User: The target is a spore coat protein from Clostridia, possibly one domain of it, and the binder is a nanobody. Both chains are numbered sequentially.
Target sequence: MSQQLSQKDLLYLTDHLDIEKQQVQMFTESANQCSDPQCKRMFQDIANMHQRHFDTLSKHISSGRMMS
Starting nanobody, the first running best: QVQLQESGGGLVQPGGSLRLSCAASGRISSNYKASWFRQAPGKEREFVAVAMGSGGDTFYADSVQGRFTVSRDDAKNTVYLQMNSLKPEDTAVYYCAIYDRDYYGDPSDYWGQGTQVTVSS

Computed backbone of the complex, before any changes:
Amino acid sequence: MSQQLSQKDLLYLTDHLDIEKQQVQMFTESANQCSDPQCKRMFQDIANMHQRHFDTLSKHISSGRMMS
Amino acid sequence: QVQLQESGGGLVQPGGSLRLSCAASGRISSNYKASWFRQAPGKEREFVAVAMGSGGDTFYADSVQGRFTVSRDDAKNTVYLQMNSLKPEDTAVYYCAIYDRDYYGDPSDYWGQGTQVTVSS
Repeated sequence: MSQQLSQKDLLYLTDHLDIEKQQVQMFTESANQCSDPQCKRMFQDIANMHQRHFDTLSKHISSGRMMS
Repeated sequence: QVQLQESGGGLVQPGGSLRLSCAASGRISSNYKASWFRQAPGKEREFVAVAMGSGGDTFYADSVQGRFTVSRDDAKNTVYLQMNSLKPEDTAVYYCAIYDRDYYGDPSDYWGQGTQVTVSS
């Protein structure tokens, strides 16, 4: 059984949401600035990874429970 | 320390609406996050909604998604919870909480007295 989401857990999860959103923005801009196609792809892949983390954290918050 | 005062609760019929307010006094930065939790008798306090910093995203517990809306009026240091399509399961004491990253120290565990919401025929 998962535990209810505490205020402290919510604060840590939302801090990580802020960080993930900043990382998505940063690596998306880095990809846009690259002229080398392999460099562009690398930064876009990293941005996509951070977007997946953001989505995962968001789902945890919406569930109101901590996952193991 | 931030002082929080919840208000706006009351008795309402199923399907009805209420708007809760949380007035914050004391020192608050513009980057605070605001949340609502609720506690029904005999149950653990549970997450309801959170508003990220100014202009930021909002997130809701699955049980209230689409029915509740959290908002902020930063000019008044006030947080709102608009509750629509209320159900008996929403009966609880509602608490607000504010987290301010610019605050010195750990997040506060302080809760106000809350405001009672009762949904009954």
The structures here are computed, not measured, and so is every effect on binding, which is a judgment drawn from how a structure prediction model rated the interface.

User: Take p.Ser35Phe + p.Asp57Tyr + p.Ser108Met. In the starting design, Ser35 in CDR1 only grazes target Leu10, Asp57 in CDR2 forms a salt bridge with target Lys21, and the backbone of Ser108 in CDR3 hydrogen-bonds to target Gln7. Does this variant enhance binding to the target?

Expert: No, it is predicted to reduce binding, so the starting design remains the running best. The model can't place the new side chains with confidence, so there are no new contacts to read. One plausible factor is size, since Phe35 is far bulkier than the Ser it replaces, but three substitutions arrive together and none can be singled out.

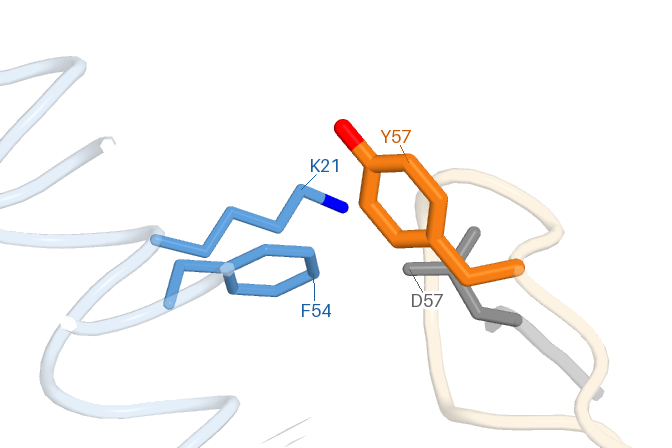
Close-up of p.Asp57Tyr with target residues Lys21 and Phe54; the old side chain is gray, the new one orange and the target's residues blue. Each close-up shows one of several predicted models, with close polar atoms joined by dashes; the text follows the consensus of the predictions, so the two can differ.

User: Next is p.Val50Pro + p.Met52Phe + p.Phe59Ile, all in CDR2. Val50 sits against target Leu10, Met52 against Thr14, and Phe59 against Leu17 and Ser58. How should this variant be ranked against the running best?

Expert: Far below it, by prediction, and nothing is carried forward. Again the model offers no trustworthy placement for the new residues. Proline restricts the backbone, which may disturb CDR2, but the joint result doesn't isolate that effect.

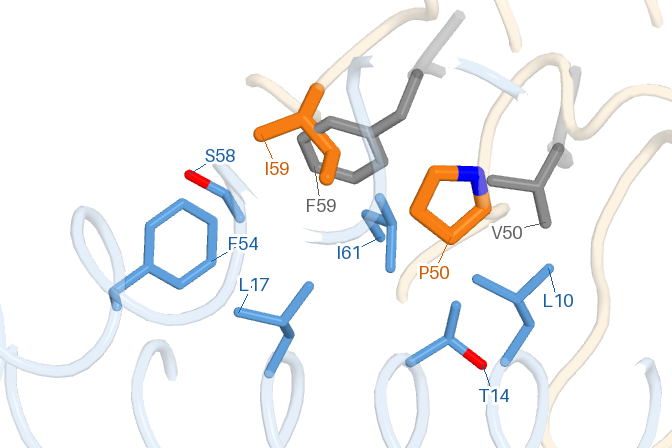
Close-up of p.Phe59Ile and p.Val50Pro, with target residues Leu10, Thr14, Leu17, Phe54, Ser58 and Ile61.

User: Now imagine a version that differs from the running best only by p.Ala97Val + p.Tyr99Leu + p.Asp100Glu, in CDR3. Ala97 rests against target Gln7, Tyr99 lies on Leu11, and Asp100 has no lasting target contact. How would its affinity compare?

Expert: Much higher, by prediction, so all three substitutions are carried forward. Leu99 now covers Gln7, Leu10 and Leu11, while Val97 and Glu100 make only marginal contact with Gln7 and Leu11. Elsewhere, binder Asp109 gains a hydrogen bond to Gln7, and Lys33 loses one to Thr14. A nonpolar side chain at 99 suits the two leucines, which may contribute, though the gain belongs to the trio.

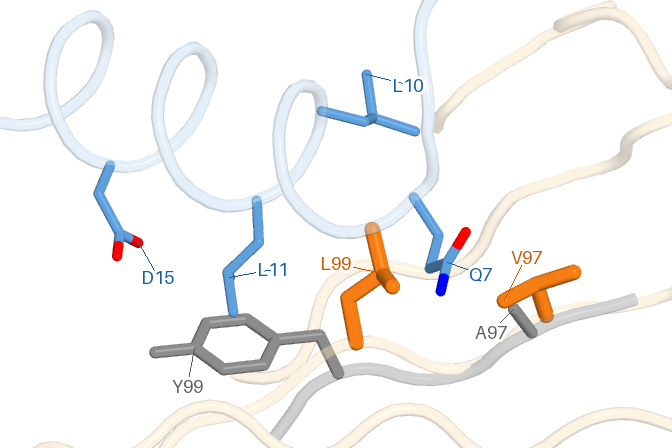
Close-up of p.Tyr99Leu and p.Ala97Val, with target residues Gln7, Leu10, Leu11 and Asp15.

User: In what direction, if any, would p.Asn31Ser + p.Ser35Trp + p.Leu99Glu move binding? Asn31 and Ser35 in CDR1 have only slight contact, with target Asp18 and Leu10 respectively, while Leu99 in CDR3 covers Gln7, Leu10 and Leu11.

Expert: Sharply downward, in the model's estimate, and the running best stays as it was. None of the three new residues gets a reliable position. Glu99 would set a negative charge among leucines, a likely mismatch, but bulky Trp35 arrives at the same time and could also be responsible.

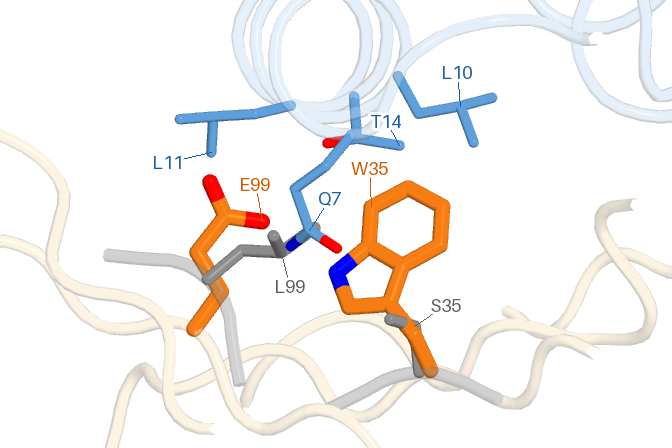
Close-up of p.Leu99Glu and p.Ser35Trp, with target residues Gln7, Leu10, Leu11 and Thr14.

User: Does p.Met52Tyr + p.Glu100Tyr + p.Asp109Ser hurt binding? Met52 in CDR2 lies against target Thr14. In CDR3, Glu100 skims Leu11, and Asp109 both hydrogen-bonds to Gln7 and rests against it.

Expert: Yes, it is predicted to hurt binding, and the running best is unchanged. Tyr52 actually gains contacts: its side chain hydrogen-bonds to the backbone of Thr14 and also reaches Asp18. Tyr100 still only skims Leu11, and Ser109 keeps just a trace of contact with Gln7. Losing Asp109's hold on Gln7 may outweigh what Tyr52 adds, though the variant doesn't separate the three.

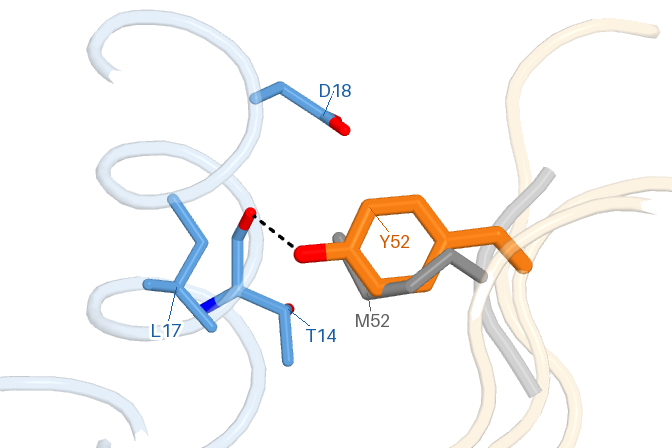
Close-up of p.Met52Tyr, with target residues Thr14, Leu17 and Asp18.

User: Does the p.Glu100Leu variant enhance binding? Glu100, in CDR3, has only fleeting contact with target Leu11.

Expert: No, predicted binding is essentially unaltered, so Glu100 stays. Leu100 touches Leu11 just as lightly. Elsewhere, Pro107 settles against Leu11 while Asp109 loses its hydrogen bond to Gln7. A side chain with so little contact probably has little say, whether charged or nonpolar.

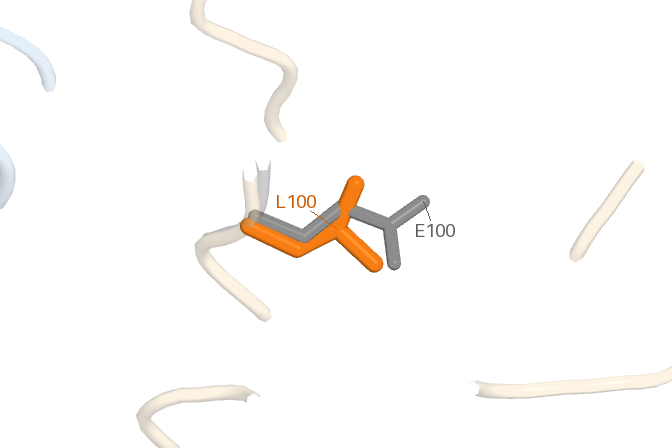
Close-up of p.Glu100Leu, with no target residue close enough to be drawn.

User: How should p.Phe59Ile rank against the running best? Phe59, in CDR2, lies across target Leu17, Phe54 and Ser58.

Expert: Above it, by prediction, and Ile59 is carried forward. Ile59 gives up those three neighbors and rests on Ile61 instead, while Met52 gains contact with Asp18. The smaller aliphatic side chain may simply fit better beside Ile61. This substitution was also part of the earlier CDR2 trio that fell far behind, so the trouble there more likely came from its companions, although the CDR3 background differs.

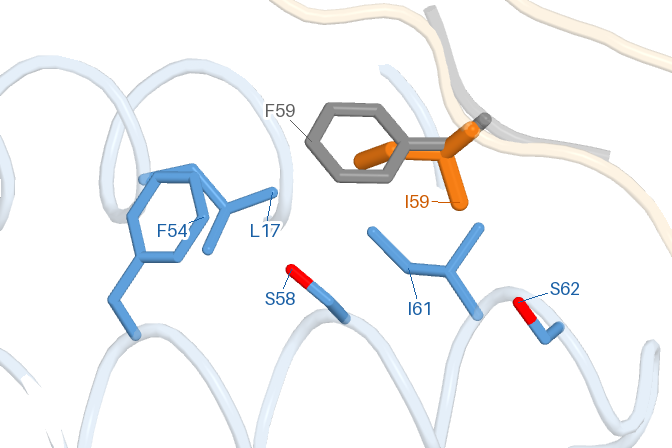
Close-up of p.Phe59Ile, with target residues Leu17, Phe54, Ser58, Ile61 and Ser62.

User: Imagine a version that differs from the running best only by p.Ser35Asp. Ser35, in CDR1, makes slight contact with target Leu10. How would its affinity compare?

Expert: Much lower, by prediction, so Ser35 stays. Asp35 presses more fully against Leu10, yet Val50 loses its contact with that leucine, Phe37 lets go of Ser6, and Asp109 loses its hydrogen bond to Gln7. A negative charge against a nonpolar leucine is the likely problem: more contact here is not better contact.

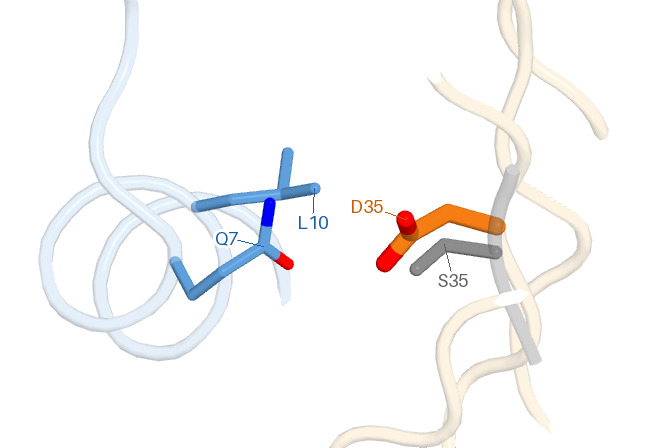
Close-up of p.Ser35Asp, with target residues Gln7 and Leu10.

User: In what direction, if any, would p.Val97Asn move binding? Val97, in CDR3, lies at the edge of target Gln7.

Expert: Far downward, by prediction, and Val97 is kept. Asn97 touches Gln7 as lightly as Val97 did, so its own contacts don't explain the drop. The visible loss is at Asp109, which no longer meets Gln7 at all. Perhaps a polar side chain at 97 unsettles the surrounding loop.

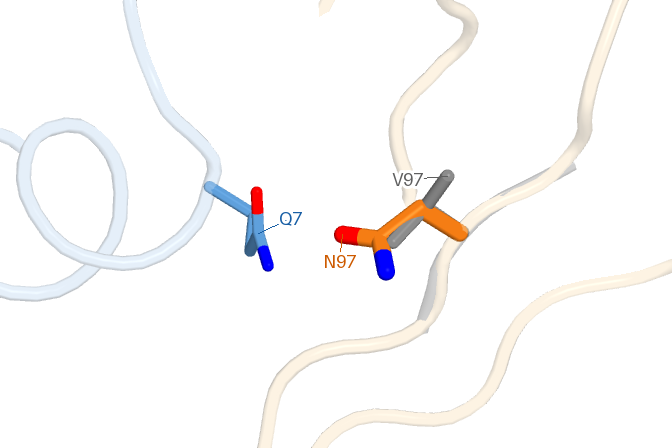
Close-up of p.Val97Asn, with target residue Gln7.

User: Does p.Ser35Gly + p.Leu99Gly + p.Pro107Ser hurt binding? Ser35 in CDR1 brushes target Leu10. In CDR3, Leu99 covers Gln7, Leu10 and Leu11, and Pro107 brushes Leu11.

Expert: Yes, badly, according to the prediction, and the running best stands. None of the three new residues keeps a steady target contact, and the whole binder shifts in its modelled pose. Val50 leaves Leu10, and Glu44 leaves Gln4. Glycine has no side chain to replace Leu99's nonpolar contacts, which may matter most, but the three changes are not separated.

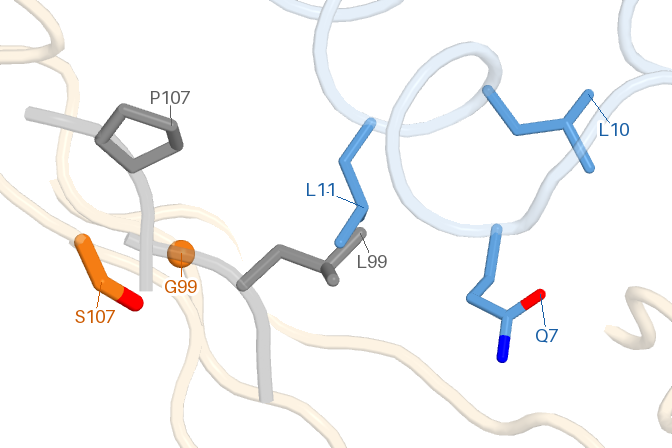
Close-up of p.Leu99Gly and p.Pro107Ser, with target residues Gln7, Leu10 and Leu11.

User: Does the p.Leu99Met variant enhance binding? Leu99, in CDR3, lies over target Gln7, Leu10 and Leu11.

Expert: No, binding is predicted to be about the same, and Leu99 stays. Met99 covers the same three residues, though Asp109 loses its hydrogen bond to Gln7. Met is also nonpolar and of similar size, which probably explains why it substitutes so well.

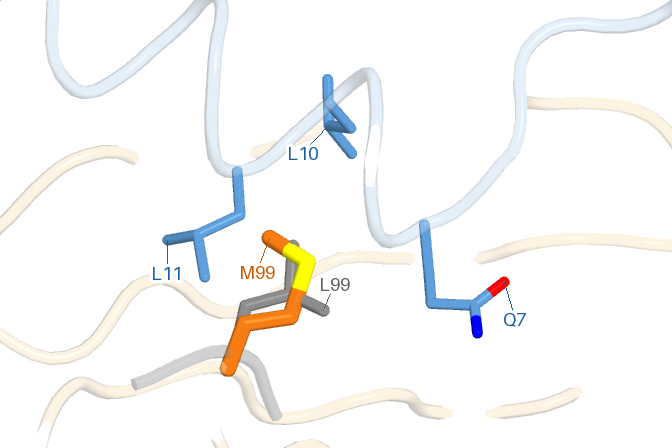
Close-up of p.Leu99Met, with target residues Gln7, Leu10 and Leu11.

User: How should p.Asn31Lys be ranked against the running best? Asn31, in CDR1, has no steady target contact in this design.

Expert: Roughly level with it, by prediction, so Asn31 stays. Lys31 finds no steady contact either. The added positive charge seems to sit too loosely to help, even with acidic residues on the target.

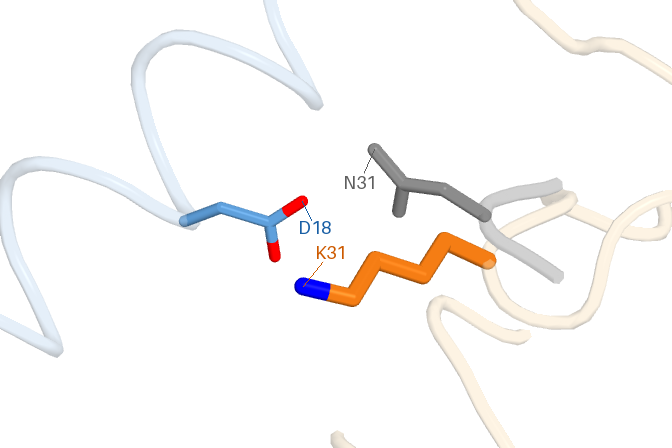
Close-up of p.Asn31Lys, with target residue Asp18.

User: Imagine a version that differs from the running best only by p.Val50Leu + p.Ile59Asn + p.Arg101Gly. In CDR2, Val50 rests on target Leu10 and Thr14, and Ile59 on Ile61. In CDR3, Arg101 lies along Leu11 and forms a salt bridge with Asp15. How would its affinity compare?

Expert: Far lower, by prediction, so none of these is adopted. The model has no dependable placement for the new residues. Glycine can't replace Arg101's charge opposite Asp15, which may be part of the loss, but polar Asn59 is an equally open suspect.

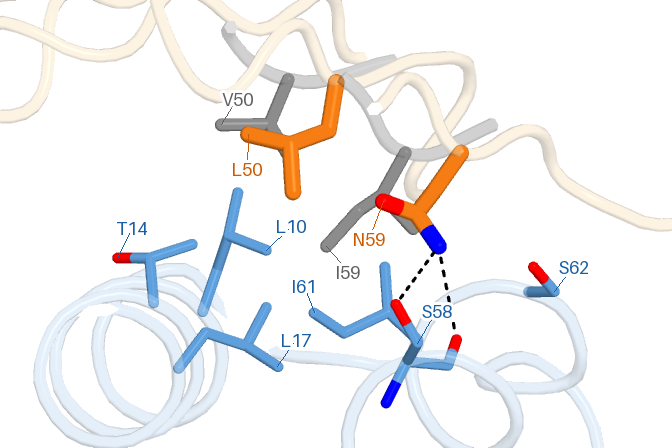
Close-up of p.Ile59Asn and p.Val50Leu, with target residues Leu10, Thr14, Leu17, Ser58, Ile61 and Ser62.

User: In what direction would p.Val50Ala + p.Asp57Glu + p.Ile59Pro move binding? All three are in CDR2: Val50 meets target Leu10 and Thr14, Asp57 pairs with Lys21 and lies against Phe54, and Ile59 meets Ile61.

Expert: Strongly downward, by prediction, and the running best is retained. No new residue is placed confidently. Glu57 keeps the negative charge, so a loss of charge is not the explanation. Rigid Pro59 may disrupt the loop, but Ala50 also trims a nonpolar side chain, and the variant can't tell them apart.

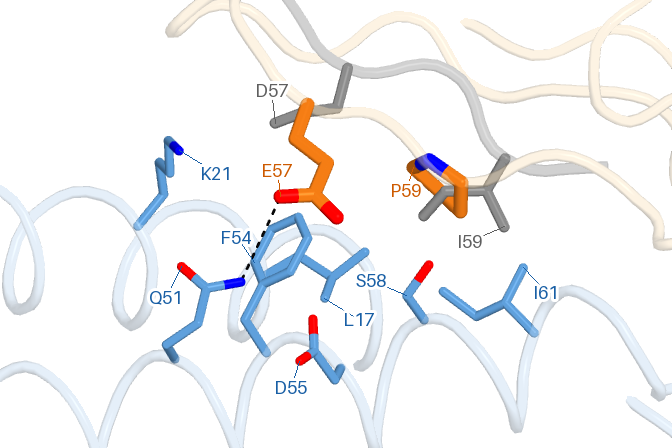
Close-up of p.Ile59Pro and p.Asp57Glu, with target residues Leu17, Lys21, Gln51, Phe54, Asp55, Ser58 and Ile61.

User: Does p.Asp57Ala hurt binding? Asp57, in CDR2, forms a salt bridge with target Lys21 and lies against Phe54.

Expert: No, predicted binding is essentially unchanged, and Asp57 remains. Ala57 loses the salt bridge and keeps only a faint contact with Phe54. The charge pair with Lys21 therefore seems to contribute little in this design, however attractive it looks in the model.

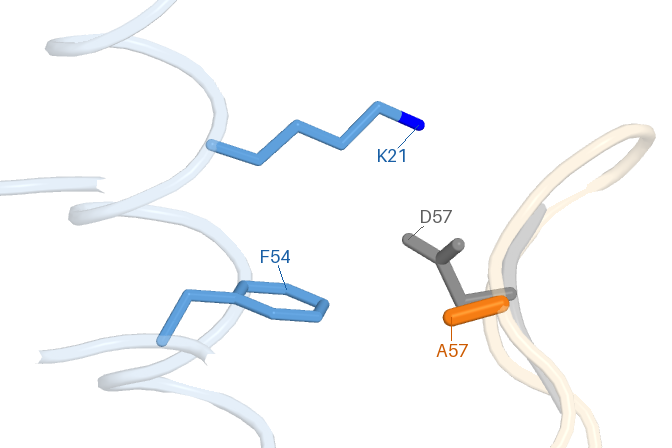
Close-up of p.Asp57Ala, with target residues Lys21 and Phe54.

User: Does p.Asp57Asn + p.Leu99His + p.Glu100Val enhance binding? Asp57 in CDR2 pairs with target Lys21 and touches Phe54. In CDR3, Leu99 covers Gln7, Leu10 and Leu11, and Glu100 grazes Leu11.

Expert: No, it is predicted to reduce binding greatly, and nothing is carried forward. Asn57 keeps Phe54 but not the salt bridge, His99 loses Leu10, and Val100 has no steady contact. Since p.Asp57Ala and p.Glu100Leu each leave the prediction about level, the more polar His99 is the likeliest culprit, though it isn't tested alone.

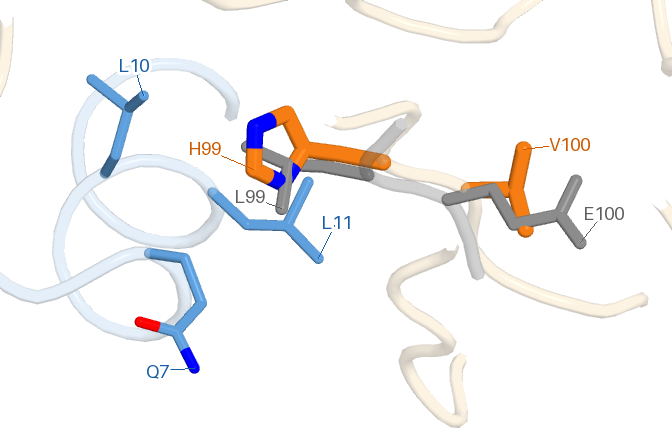
Close-up of p.Leu99His and p.Glu100Val, with target residues Gln7, Leu10 and Leu11.

User: How should p.Asp57Tyr + p.Ile59Arg + p.Arg101Pro rank against the running best? In CDR2, Asp57 pairs with target Lys21 and touches Phe54, and Ile59 rests on Ile61. Arg101 in CDR3 lies along Leu11 and pairs with Asp15.

Expert: Far below it, by prediction, so the running best holds. Tyr57 hydrogen-bonds to Asp18 and lies against Lys21 and Phe54. Arg59 reaches Phe54, Ser58 and Ile61, with a hydrogen bond to Ser58. Pro101 retains only traces of contact with Leu11 and Asp15. The lost charge pair with Asp15 may outweigh the contacts gained in CDR2, but the variant doesn't isolate it.

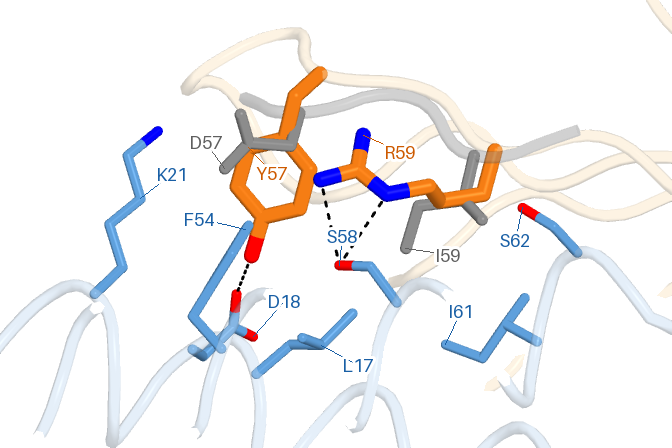
Close-up of p.Ile59Arg and p.Asp57Tyr, with target residues Leu17, Asp18, Lys21, Phe54, Ser58, Ile61 and Ser62.

User: Imagine a version that differs from the running best only by p.Met52His. Met52, in CDR2, lies against target Thr14, Leu17 and Asp18. How would its affinity compare?

Expert: Lower, by prediction, so Met52 stays. His52 still meets Thr14 and Leu17 and adds a hydrogen bond to Asp18. But Arg101 loses contact with Leu11, and binder Asp57 now sits close to Asp18, where like charges repel. That repulsion may help explain why the extra hydrogen bond brings no predicted gain.

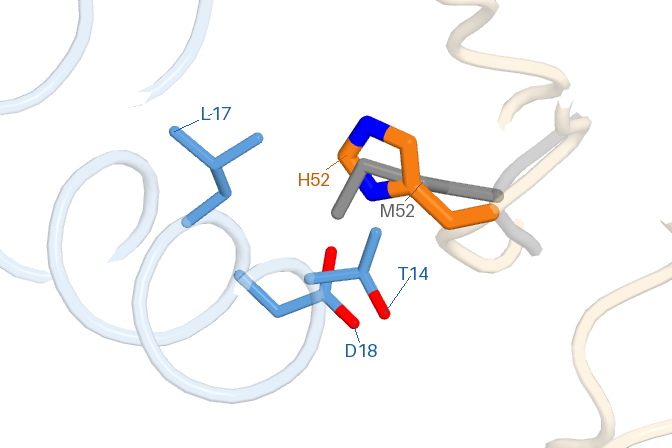
Close-up of p.Met52His, with target residues Thr14, Leu17 and Asp18.

User: In what direction, if any, would p.Asp57Glu + p.Ile59Val + p.Leu99Ile move binding? Asp57 in CDR2 pairs with target Lys21 and touches Phe54, Ile59 rests on Ile61, and Leu99 in CDR3 covers Gln7, Leu10 and Leu11.

Expert: Far downward, by prediction, and the running best is unchanged. Yet Glu57 keeps the salt bridge, Val59 meets Ser58 as well as Ile61, and Ile99 covers the same three residues as Leu99. Met52 does lose Asp18, but the contacts don't account for so large a drop, and no single substitution can be blamed.

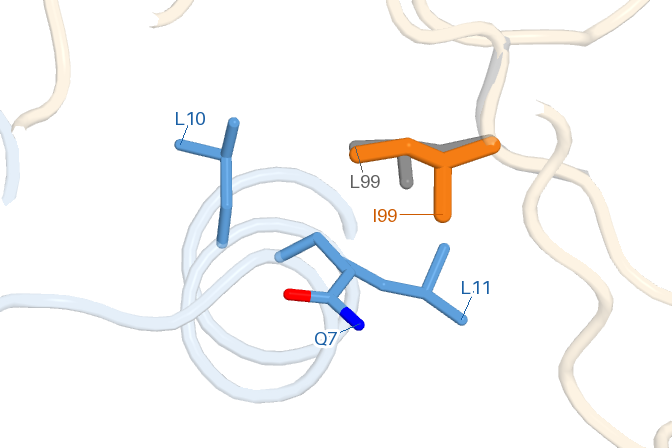
Close-up of p.Leu99Ile, with target residues Gln7, Leu10 and Leu11.

User: Which design leads overall, and what does this target want from a binder?

Expert: The overall best is the starting nanobody with p.Phe59Ile + p.Ala97Val + p.Tyr99Leu + p.Asp100Glu. It is predicted to bind far better than the start, with moderate confidence in its modelled interface.
Final sequence: QVQLQESGGGLVQPGGSLRLSCAASGRISSNYKASWFRQAPGKEREFVAVAMGSGGDTIYADSVQGRFTVSRDDAKNTVYLQMNSLKPEDTAVYYCVILERDYYGDPSDYWGQGTQVTVSS

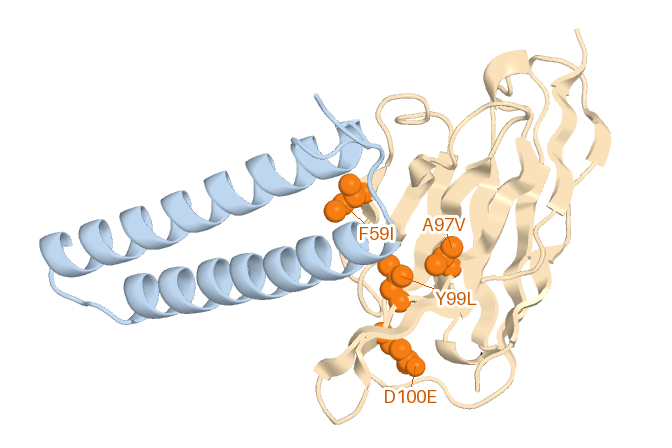
The whole final complex, with the target pale blue, the binder pale orange and the side chains that differ from the start shown as orange spheres.

The predictions favor a nonpolar side chain at 99 over target Gln7, Leu10 and Leu11. Leu and Met perform alike, while every variant carrying Glu, Gly, His or Ile there falls far behind, always alongside other changes. At 59, Ile beats Phe. Asn, Pro, Arg and Val appear only in losing combinations, so their own effects remain open. Position 97 favors Val over polar Asn, and 35 favors small, uncharged Ser over Asp. Met suits 52 better than His, even though His adds a hydrogen bond.

Charge matters by location. Binder Lys33 faces target Asp15 and Asp18, and Arg101 pairs with Asp15, so positive side chains look fitting there. But Lys33 is never varied, and Arg101 is replaced only in combinations. Val50 and Asp109 also look useful by their contacts, with the same doubt. The framework contacts from Phe37, Phe47, Tyr60, Asp62 and Trp111 are untested, so preserving them is the cautious choice.

Positions 31, 57 and 100 look more forgiving: Lys31, Ala57 and Leu100 each leave predicted binding about level. What to avoid is a charge against Leu10 from position 35, polarity at 97, and giving up a well-fitted nonpolar side chain for an extra hydrogen bond, since in these predictions a longer list of contacts often comes with a worse result.